# Designing a minibinder against a bacterial acyl-CoA thioesterase

The chemical problem at this site is its mixed surface. Aromatic and aliphatic side chains, which favor burial, sit among charged groups and backbone amides, which need polar partners if a binder displaces their water.

The target is a bacterial acyl-CoA thioesterase: MTSEPSSKQRIEAGRITEVSLIEMVFPEQTNHYGTLFGGQALALMDKAAFIGASRYARRTVVTASSERVDFHVPVRQGQLVELETRIVATGRTSMTVEVDLYAEDLLTGDRQLGTRGRFVLVALDAHGKPTSVPPLQPPATPELEDAAPAP

The starting binder is a 64-residue helical miniprotein: SDERRAAGRRELEILRRVHPALARRLERLLASTDDREEVARFLRERFGFDDEDAETIVEGNMPQ

The two are predicted to dock like this:
């Protein structure tokens, strides 16, 4: 592999943009129907987003907000939960992490998307103040296009 | 039941930790209305909860 990057190599140098976690669902996390409480699913997704953002920014991070979370299929007690995260956008101090939570049958490996959500996390410096993060893609340079057209 | 109400309170505590800005809006709504459906709709629309989870949170966090 030469120096030519691929999509995986763009994560090189400690800039990890995707993380996968695996969890079991325990009875105390389920409602009386034996399905995972929505808040428990959110807690798992927030944990996954925290890990993904922390590894991307190499800073302390906090969850600032989430967009609407789409609950598709209930997760049942005893299923394996796989959380897949991806950094899908960055601002100056923030990261938008998309989290997919899959319910998986341990024996067959069949997976269904149970829940999807996006979480905004903010990187903090040692004093607890927002601090900059590496850009996922360099921002377009509209000031170059607006302010300094090439002669 | 008491167990269901306790589950609803635990769910709100999780929301406070994972989404503090929306949880503050939810708490202001809880303080301003007795309309269970209004709160359940907020939970479905802003947090994306299904009907069962929204109802559980309402049951644990609104007066009977």
């Amino acid at each position: 592999m030469t120096s030519e990057p691929s999509s995986k190599q763009r994560i090189e140098a400690g800039r990890i943009t995707e993380v996968s976690l695996i969890e079991m669902v325990f009875p105390e996390q389920t409602n009386h129907y034996g399905t995972l409480f929505g808040g428990q699913a959110l807690a798992l997704m927030d944990k996954a987003a925290f890990i993904g953002a922390s590894r991307y920014a190499r800073r302390t991070v906090v969850t600032a907000s989430s967009e609407r979370v789409d609950f598709h299929v209930p997760v049942r007690q005893g299923q394996l939960v796989e959380l897949e995260t991806r950094i899908v956008a960055t601002g100056r101090t923030s990261m938008t992490v998309e989290v997919d939570l899959y319910a998986e049958d341990l024996l067959t490996g069949d997976r269904q998307l149970g829940t999807r959500g996006r979480f905004v996390l903010v990187a903090l410096d040692a004093h607890g103040k927002p601090t900059s993060v590496p850009p996922l893609q360099p921002p377009a340079t509209p000031e170059l296009e607006d302010a300094a057209p090439a002669p | 039941s008491d167990e269901r109400r306790a589950a609803g309170r635990r769910e709100l505590e999780i929301l406070r930790r994972v989404h503090p800005a929306l949880a503050r809006r939810l708490e202001r709504l809880l303080a301003s209305t007795d309309d269970r459906e209004e709160v359940a709709r907020f939970l479905r629309e802003r947090f994306g909860f299904d009907d069962e989870d929204a109802e559980t949170i309402v049951e644990g966090n609104m007066p009977q």

All structures and binding effects here come from computation rather than measurement. Each design is made from, and compared with, the best one so far, called the parent sequence. The starting binder has no reliably predicted binding mode.

## The binder's loops and first helix

Scoring of F49I against the target places it below the parent sequence in predicted binding. The substitution swaps an aromatic ring for a smaller, branched side chain in the loop after the binder's third helix. Neither version docks convincingly, so contacts cannot explain the drop.

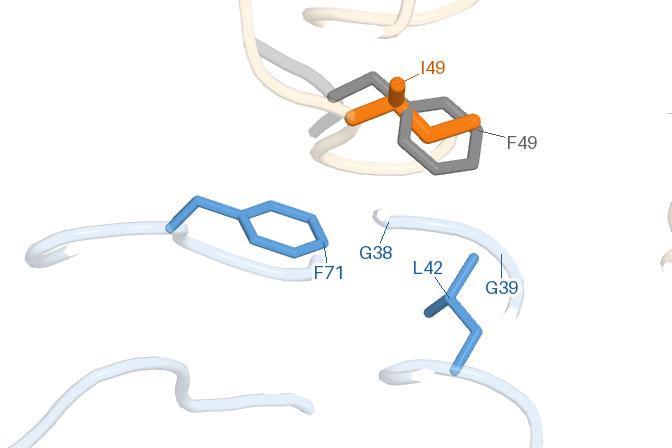
F49I near target Gly38, Gly39, Leu42 and Phe71, with the old side chain in gray, the new one in orange and target residues in blue. In every panel, a dashed line is a polar contact in that particular model; a bond that most other predictions lack is treated as absent in the text.

If we introduce E11N and H19Y, what we expect to see is looser binding. The first removes a charge from helix 1, and the second puts a larger ring in the following loop. The placement stays uncertain, and neither substitution can be singled out.

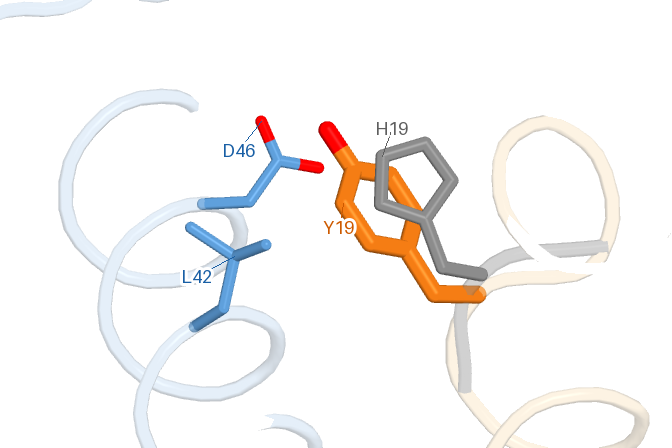
H19Y near target Leu42 and Asp46, with the old binder laid onto the new pose.

If the binder is given H19Q, it is predicted to bind the target better. A defined complex now appears, in which Gln19 rests against target Leu42 and hydrogen bonds to Ser66 and the backbone of Glu67. A flexible amide plausibly reaches these polar strand groups more easily than a histidine ring. H19Q enters the parent sequence.

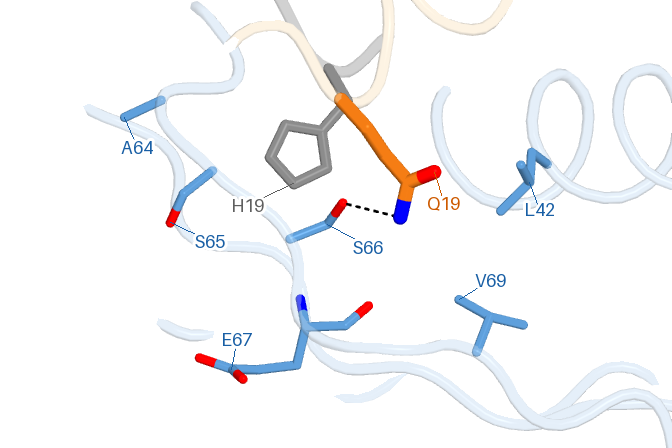
H19Q with target Leu42, Ala64, Ser65, Ser66, Glu67 and Val69.

Following F49L and T56S, this binder is predicted to bind much more weakly. In the parent, Phe49 lies against target Gly38 and Phe71, while Thr56 in helix 4 grazes Phe37. The variant has no dependable pose. Both substitutions trim nonpolar surface, and either could be responsible.

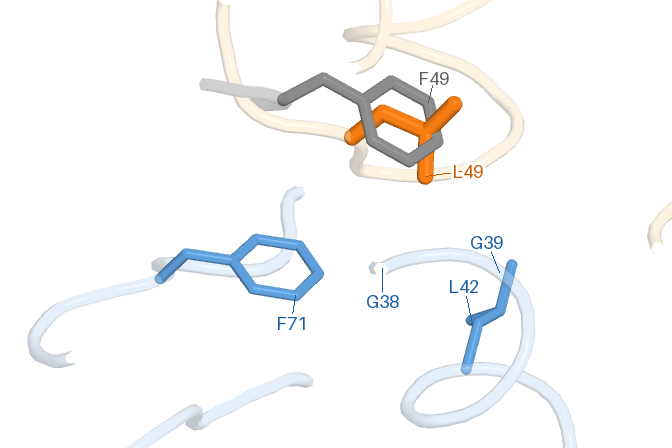
F49L with target Gly38, Gly39, Leu42 and Phe71.

Variant V18I is annotated as roughly affinity-preserving in the prediction. Val18, at the end of helix 1, contacts target Asp46, and the longer isoleucine also reaches Leu42 and Ala43. The extra carbon fits without a clear benefit, so the parent keeps valine.

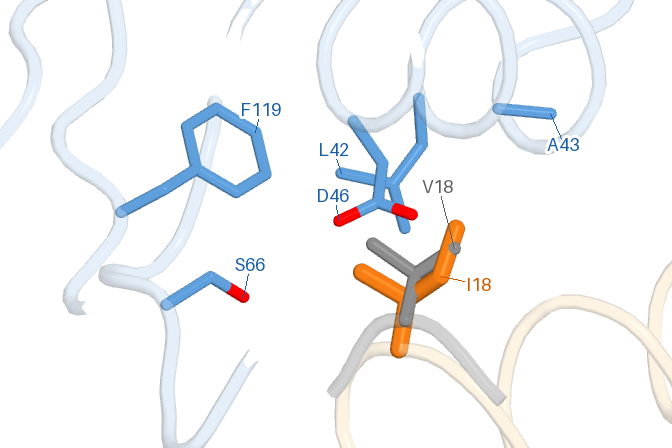
V18I with target Leu42, Ala43, Asp46, Ser66 and Phe119.

Scoring of L15F with P20M puts predicted binding far below that of the parent sequence. Leu15 in helix 1 only brushes target Leu42, and Pro20 makes no lasting contact. The variant cannot be placed reliably. The ring may fit poorly, or losing proline may loosen the start of helix 2.

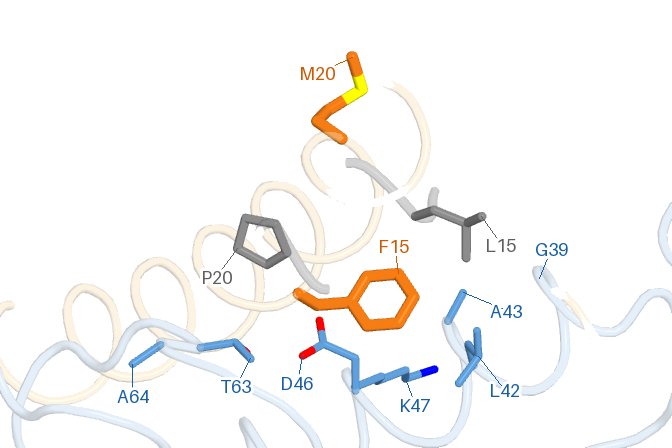
L15F and P20M laid onto the earlier design's pose, with target Gly39, Leu42, Ala43, Asp46, Lys47, Thr63 and Ala64.

If we introduce L22Y and F47Y, the model gives looser binding. Leu22 in helix 2 has no consistent target partner, and Phe47 in helix 3 just skims target Val69 and Phe71. The docking becomes uncertain, which these slight contacts do not explain. The added hydroxyls might disturb the binder's own packing.

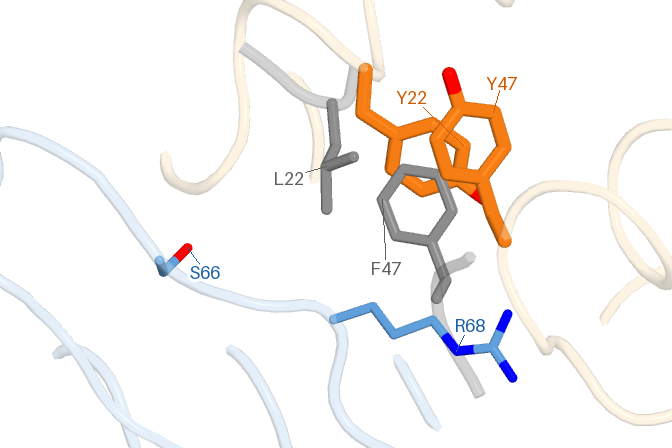
F47Y and L22Y with target Ser66 and Arg68.

## Around the target's glycine pair and aromatic loops

If the binder is given E11D and D53M, it will likely bind the target far worse. Binder Glu11 leans on target Phe37 and Gly39 and hydrogen bonds to the backbone of Gly39 and Gln40. Binder Asp53, in helix 4, also contacts Phe37 and bonds to the backbone of Gly38. Carboxylates suit the free NH groups typical of a helix's first turn. Shortening one and removing the other could spoil that match, and no clear pose survives.

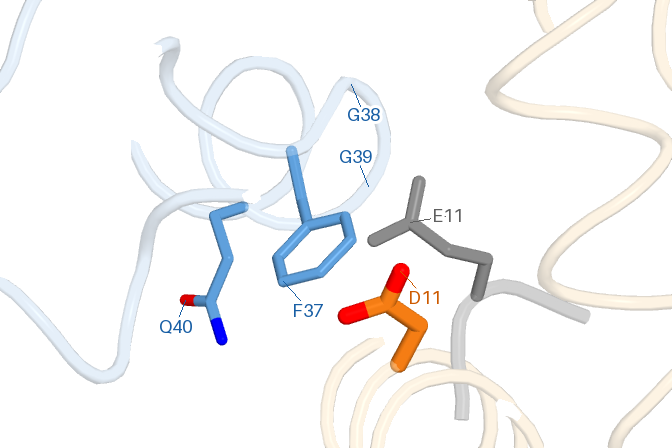
E11D with target Phe37, Gly38, Gly39 and Gln40.

Following F49I alone, now on the Gln19 parent, the binder is computed to bind much more weakly. Phe49 covers target Gly38 and Phe71, whereas the isoleucine variant has no trustworthy placement. A flat ring can lie close against glycine, and this parent appears to need that coverage.

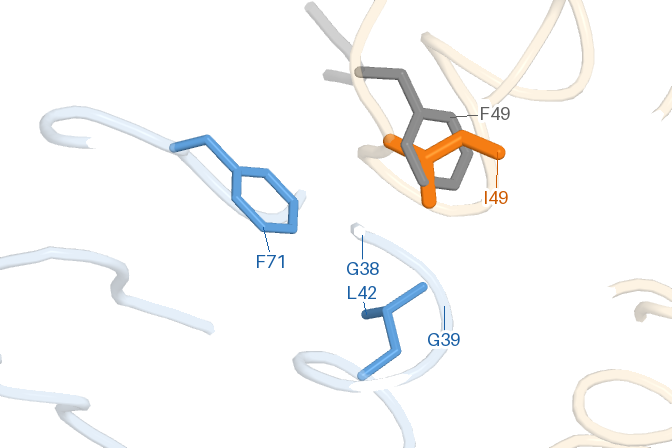
F49I on the Gln19 parent, with target Gly38, Gly39, Leu42 and Phe71.

Variant E45L with E52P is annotated as strongly affinity-lowering by the model. Glu45 in helix 3 lightly touches target Arg68, and Glu52 rests on target Tyr33. The complex is no longer well defined. Proline could distort helix 4, but the pair also removes two negative charges, so the cause is unresolved.

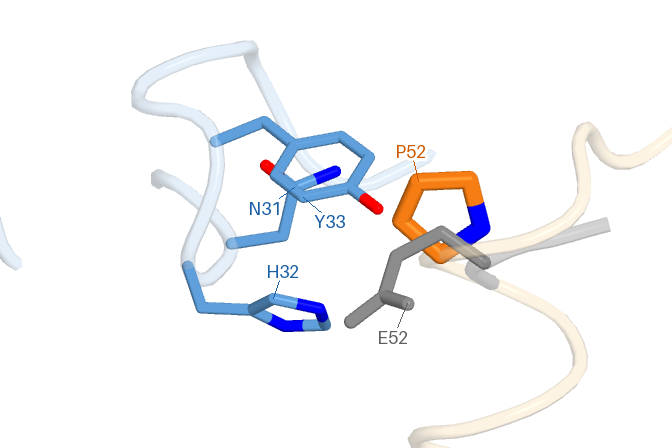
E52P with target Asn31, His32 and Tyr33.

Scoring of L15Y with F49I places it above the parent sequence in predicted binding. Where Leu15 merely brushed target Leu42, Tyr15 packs against Gly39 and Leu42 and hydrogen bonds to the Gly39 backbone. Ile49 keeps none of phenylalanine's steady contacts. Elsewhere, the backbone of binder Glu45 bonds to target Arg68, Glu52 meets target His32, and Asp53 bonds to target Asn31.

Since F49I alone was predicted to weaken this same parent, Tyr15 makes the difference when Ile49 is present. One reading is that the tyrosine supplies aromatic coverage of the glycine pair from another direction. L15Y is never tested with Phe49, so we cannot say whether isoleucine helps. Both substitutions are carried forward.

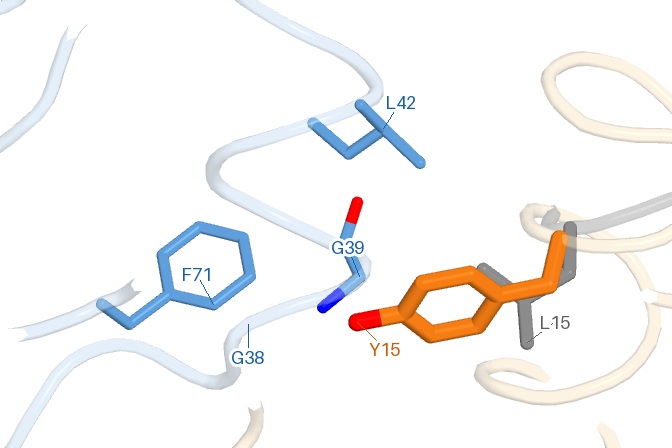
L15Y with target Gly38, Gly39, Leu42 and Phe71.

If we introduce V18H and F47W, what the model shows is looser binding. Val18 in this parent contacts target Leu42, Asp46 and Phe119, and its backbone bonds to Ser66. His18 gains Ala43 and a hydrogen bond to Asp46 but gives up Phe119 and Ser66. Binder Ile14 also loses its contact with Ala43, and Tyr15 its bond to Gly39. Trp47, like Phe47, only skims target Arg68 and Val69. Histidine may nudge helix 1 out of place, though tryptophan could contribute too.

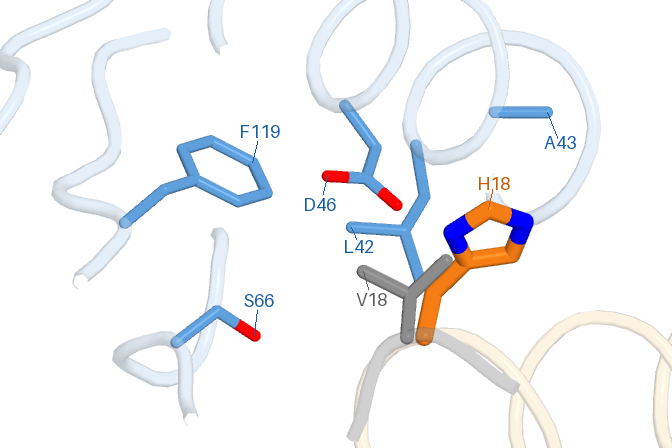
V18H with target Leu42, Ala43, Asp46, Ser66 and Phe119.

If the binder is given E11D alone, it will likely bind far worse. Glu11's packing on target Phe37 and Gly39 and its bonds to the Gly39 and Gln40 backbone give way to an uncertain pose. Aspartate keeps the charge but is one methylene shorter, so reach is probably what matters. This may also account for the predicted loss with E11D and D53M.

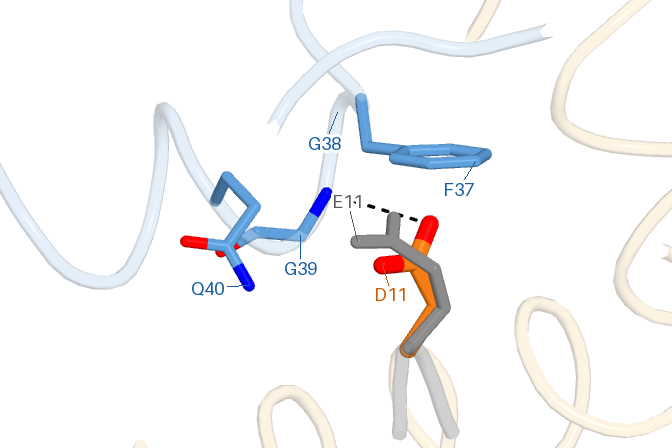
E11D on the Tyr15 parent, with target Phe37, Gly38, Gly39 and Gln40.

## The Leu42 patch and the edges of the interface

Following V18I and R46N, this binder is predicted to bind the target more strongly. Ile18 trades target Phe119 for Ala43 while keeping Leu42, Asp46 and the backbone bond to Ser66. Tyr15 loses its hydrogen bond to Gly39, so that bond seems dispensable. Binder position 46, in helix 3, grazes target Arg68 both before and after.

Removing a positive charge near Arg68 could ease repulsion, and isoleucine could fill its patch better. V18I was about neutral on an earlier parent, but neither substitution is isolated on this one. Both join the parent sequence.

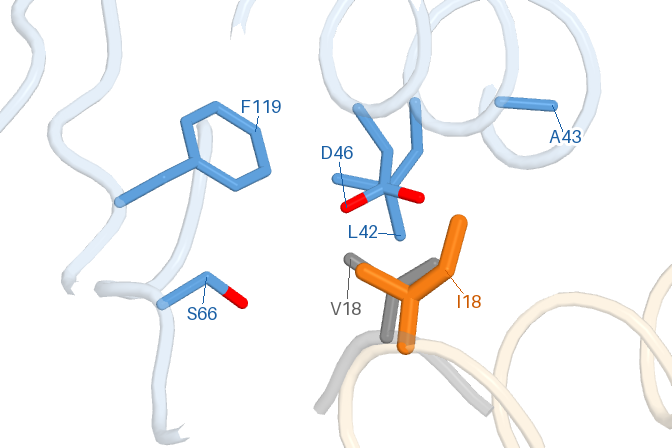
V18I on the Tyr15 parent, with target Leu42, Ala43, Asp46, Ser66 and Phe119.

Variant E3A with R25E is annotated as about neutral for predicted affinity. These positions, in helices 1 and 2, make no persistent target contact with either side chain, which probably explains why the charge changes matter so little. The parent stays as it is.

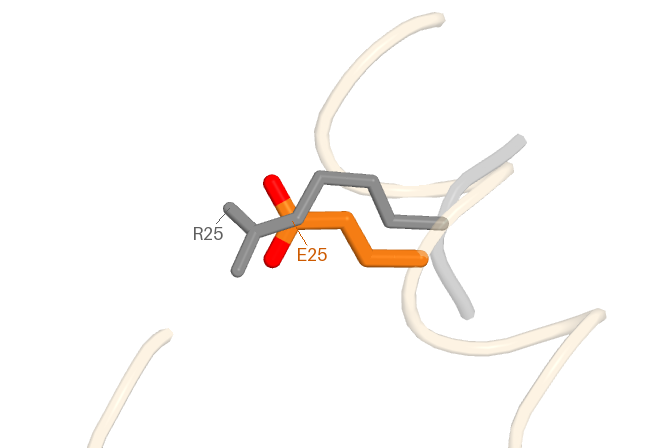
R25E, with no target residue close enough to be drawn.

Scoring of I18V with F47L places it below the parent sequence in predicted binding. Valine trades target Ala43 back for Phe119 and retains the other contacts. Leu47 brushes target Arg68, Val69 and Phe71 just as Phe47 does. Both side chains shrink, so poorer packing is plausible, but the contacts do not show which matters.

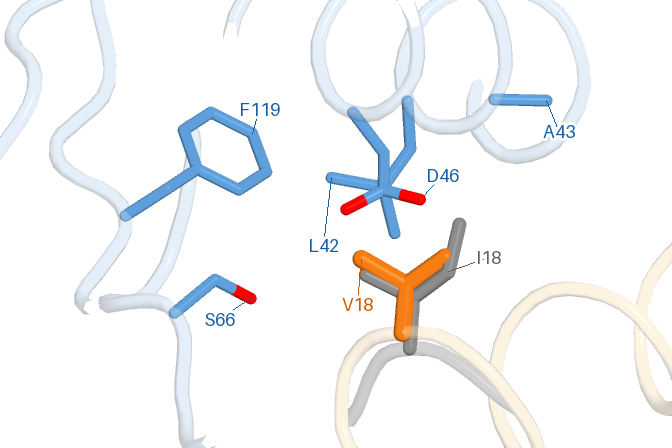
I18V with target Leu42, Ala43, Asp46, Ser66 and Phe119.

If we introduce N46L and E52N, what we expect is much looser binding. Leu46 keeps the faint contact with target Arg68. Glu52 spans target Asn31 and Tyr33, while the shorter, neutral Asn52 reaches only Tyr33. That is little visible change for so large a drop. The lost charge or a nonpolar leucine beside Arg68 may contribute.

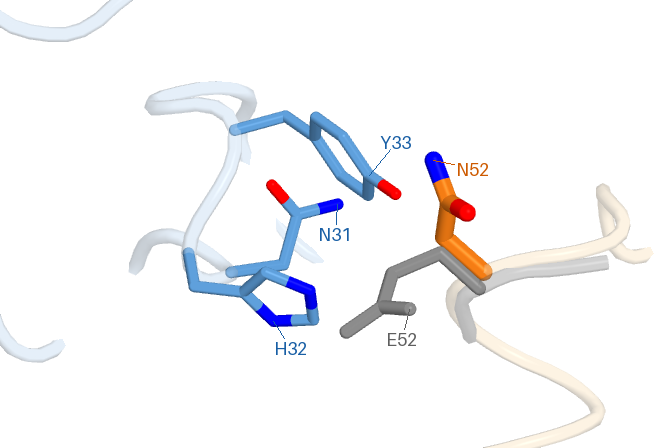
E52N with target Asn31, His32 and Tyr33.

## What this target wants from a binder

The best design carries L15Y, V18I, H19Q, R46N and F49I. It is predicted to bind far better than the starting binder, with a confidently modelled interface.

Its sequence is: SDERRAAGRRELEIYRRIQPALARRLERLLASTDDREEVARFLRENFGIDDEDAETIVEGNMPQ

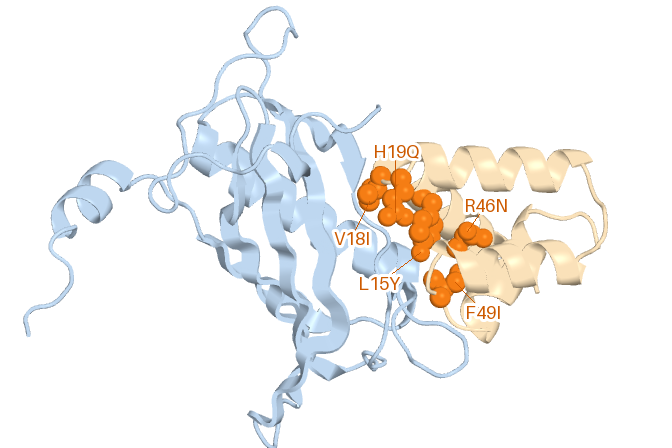
The whole final complex, with the target in pale blue, the binder in pale orange and side chains that differ from the start as orange spheres.

The predictions favor a first helix anchored by a full-length glutamate at position 11, which bonds to the backbone of target Gly39 and Gln40. Binder Ala7, Ile14, Tyr15 and Ile18 supply packing across target Phe37, Gly39, Leu42 and Ala43, and Arg17 forms a salt bridge with target Asp46. Position 18 suits a branched aliphatic residue, and position 19 a glutamine that can reach target Ser66 and the Glu67 backbone.

On the other side, the backbones of binder Glu45 and Gly48 bond to target Arg68 and Phe71, and Ile49 packs on Phe71 in the final model. Helix 4 sets Glu52 against target Asn31 and Tyr33, and Asp53 and Thr56 against Phe37, with Asp53 also bonding to Asn31 and the Gly38 backbone.

The predictions argue most clearly against shortening Glu11, and against giving up Phe49 without Tyr15 in place. More tentatively, since the evidence comes from paired substitutions, they favor keeping Phe47, a neutral polar residue at binder position 46, and the acidic side chains at 52 and 53.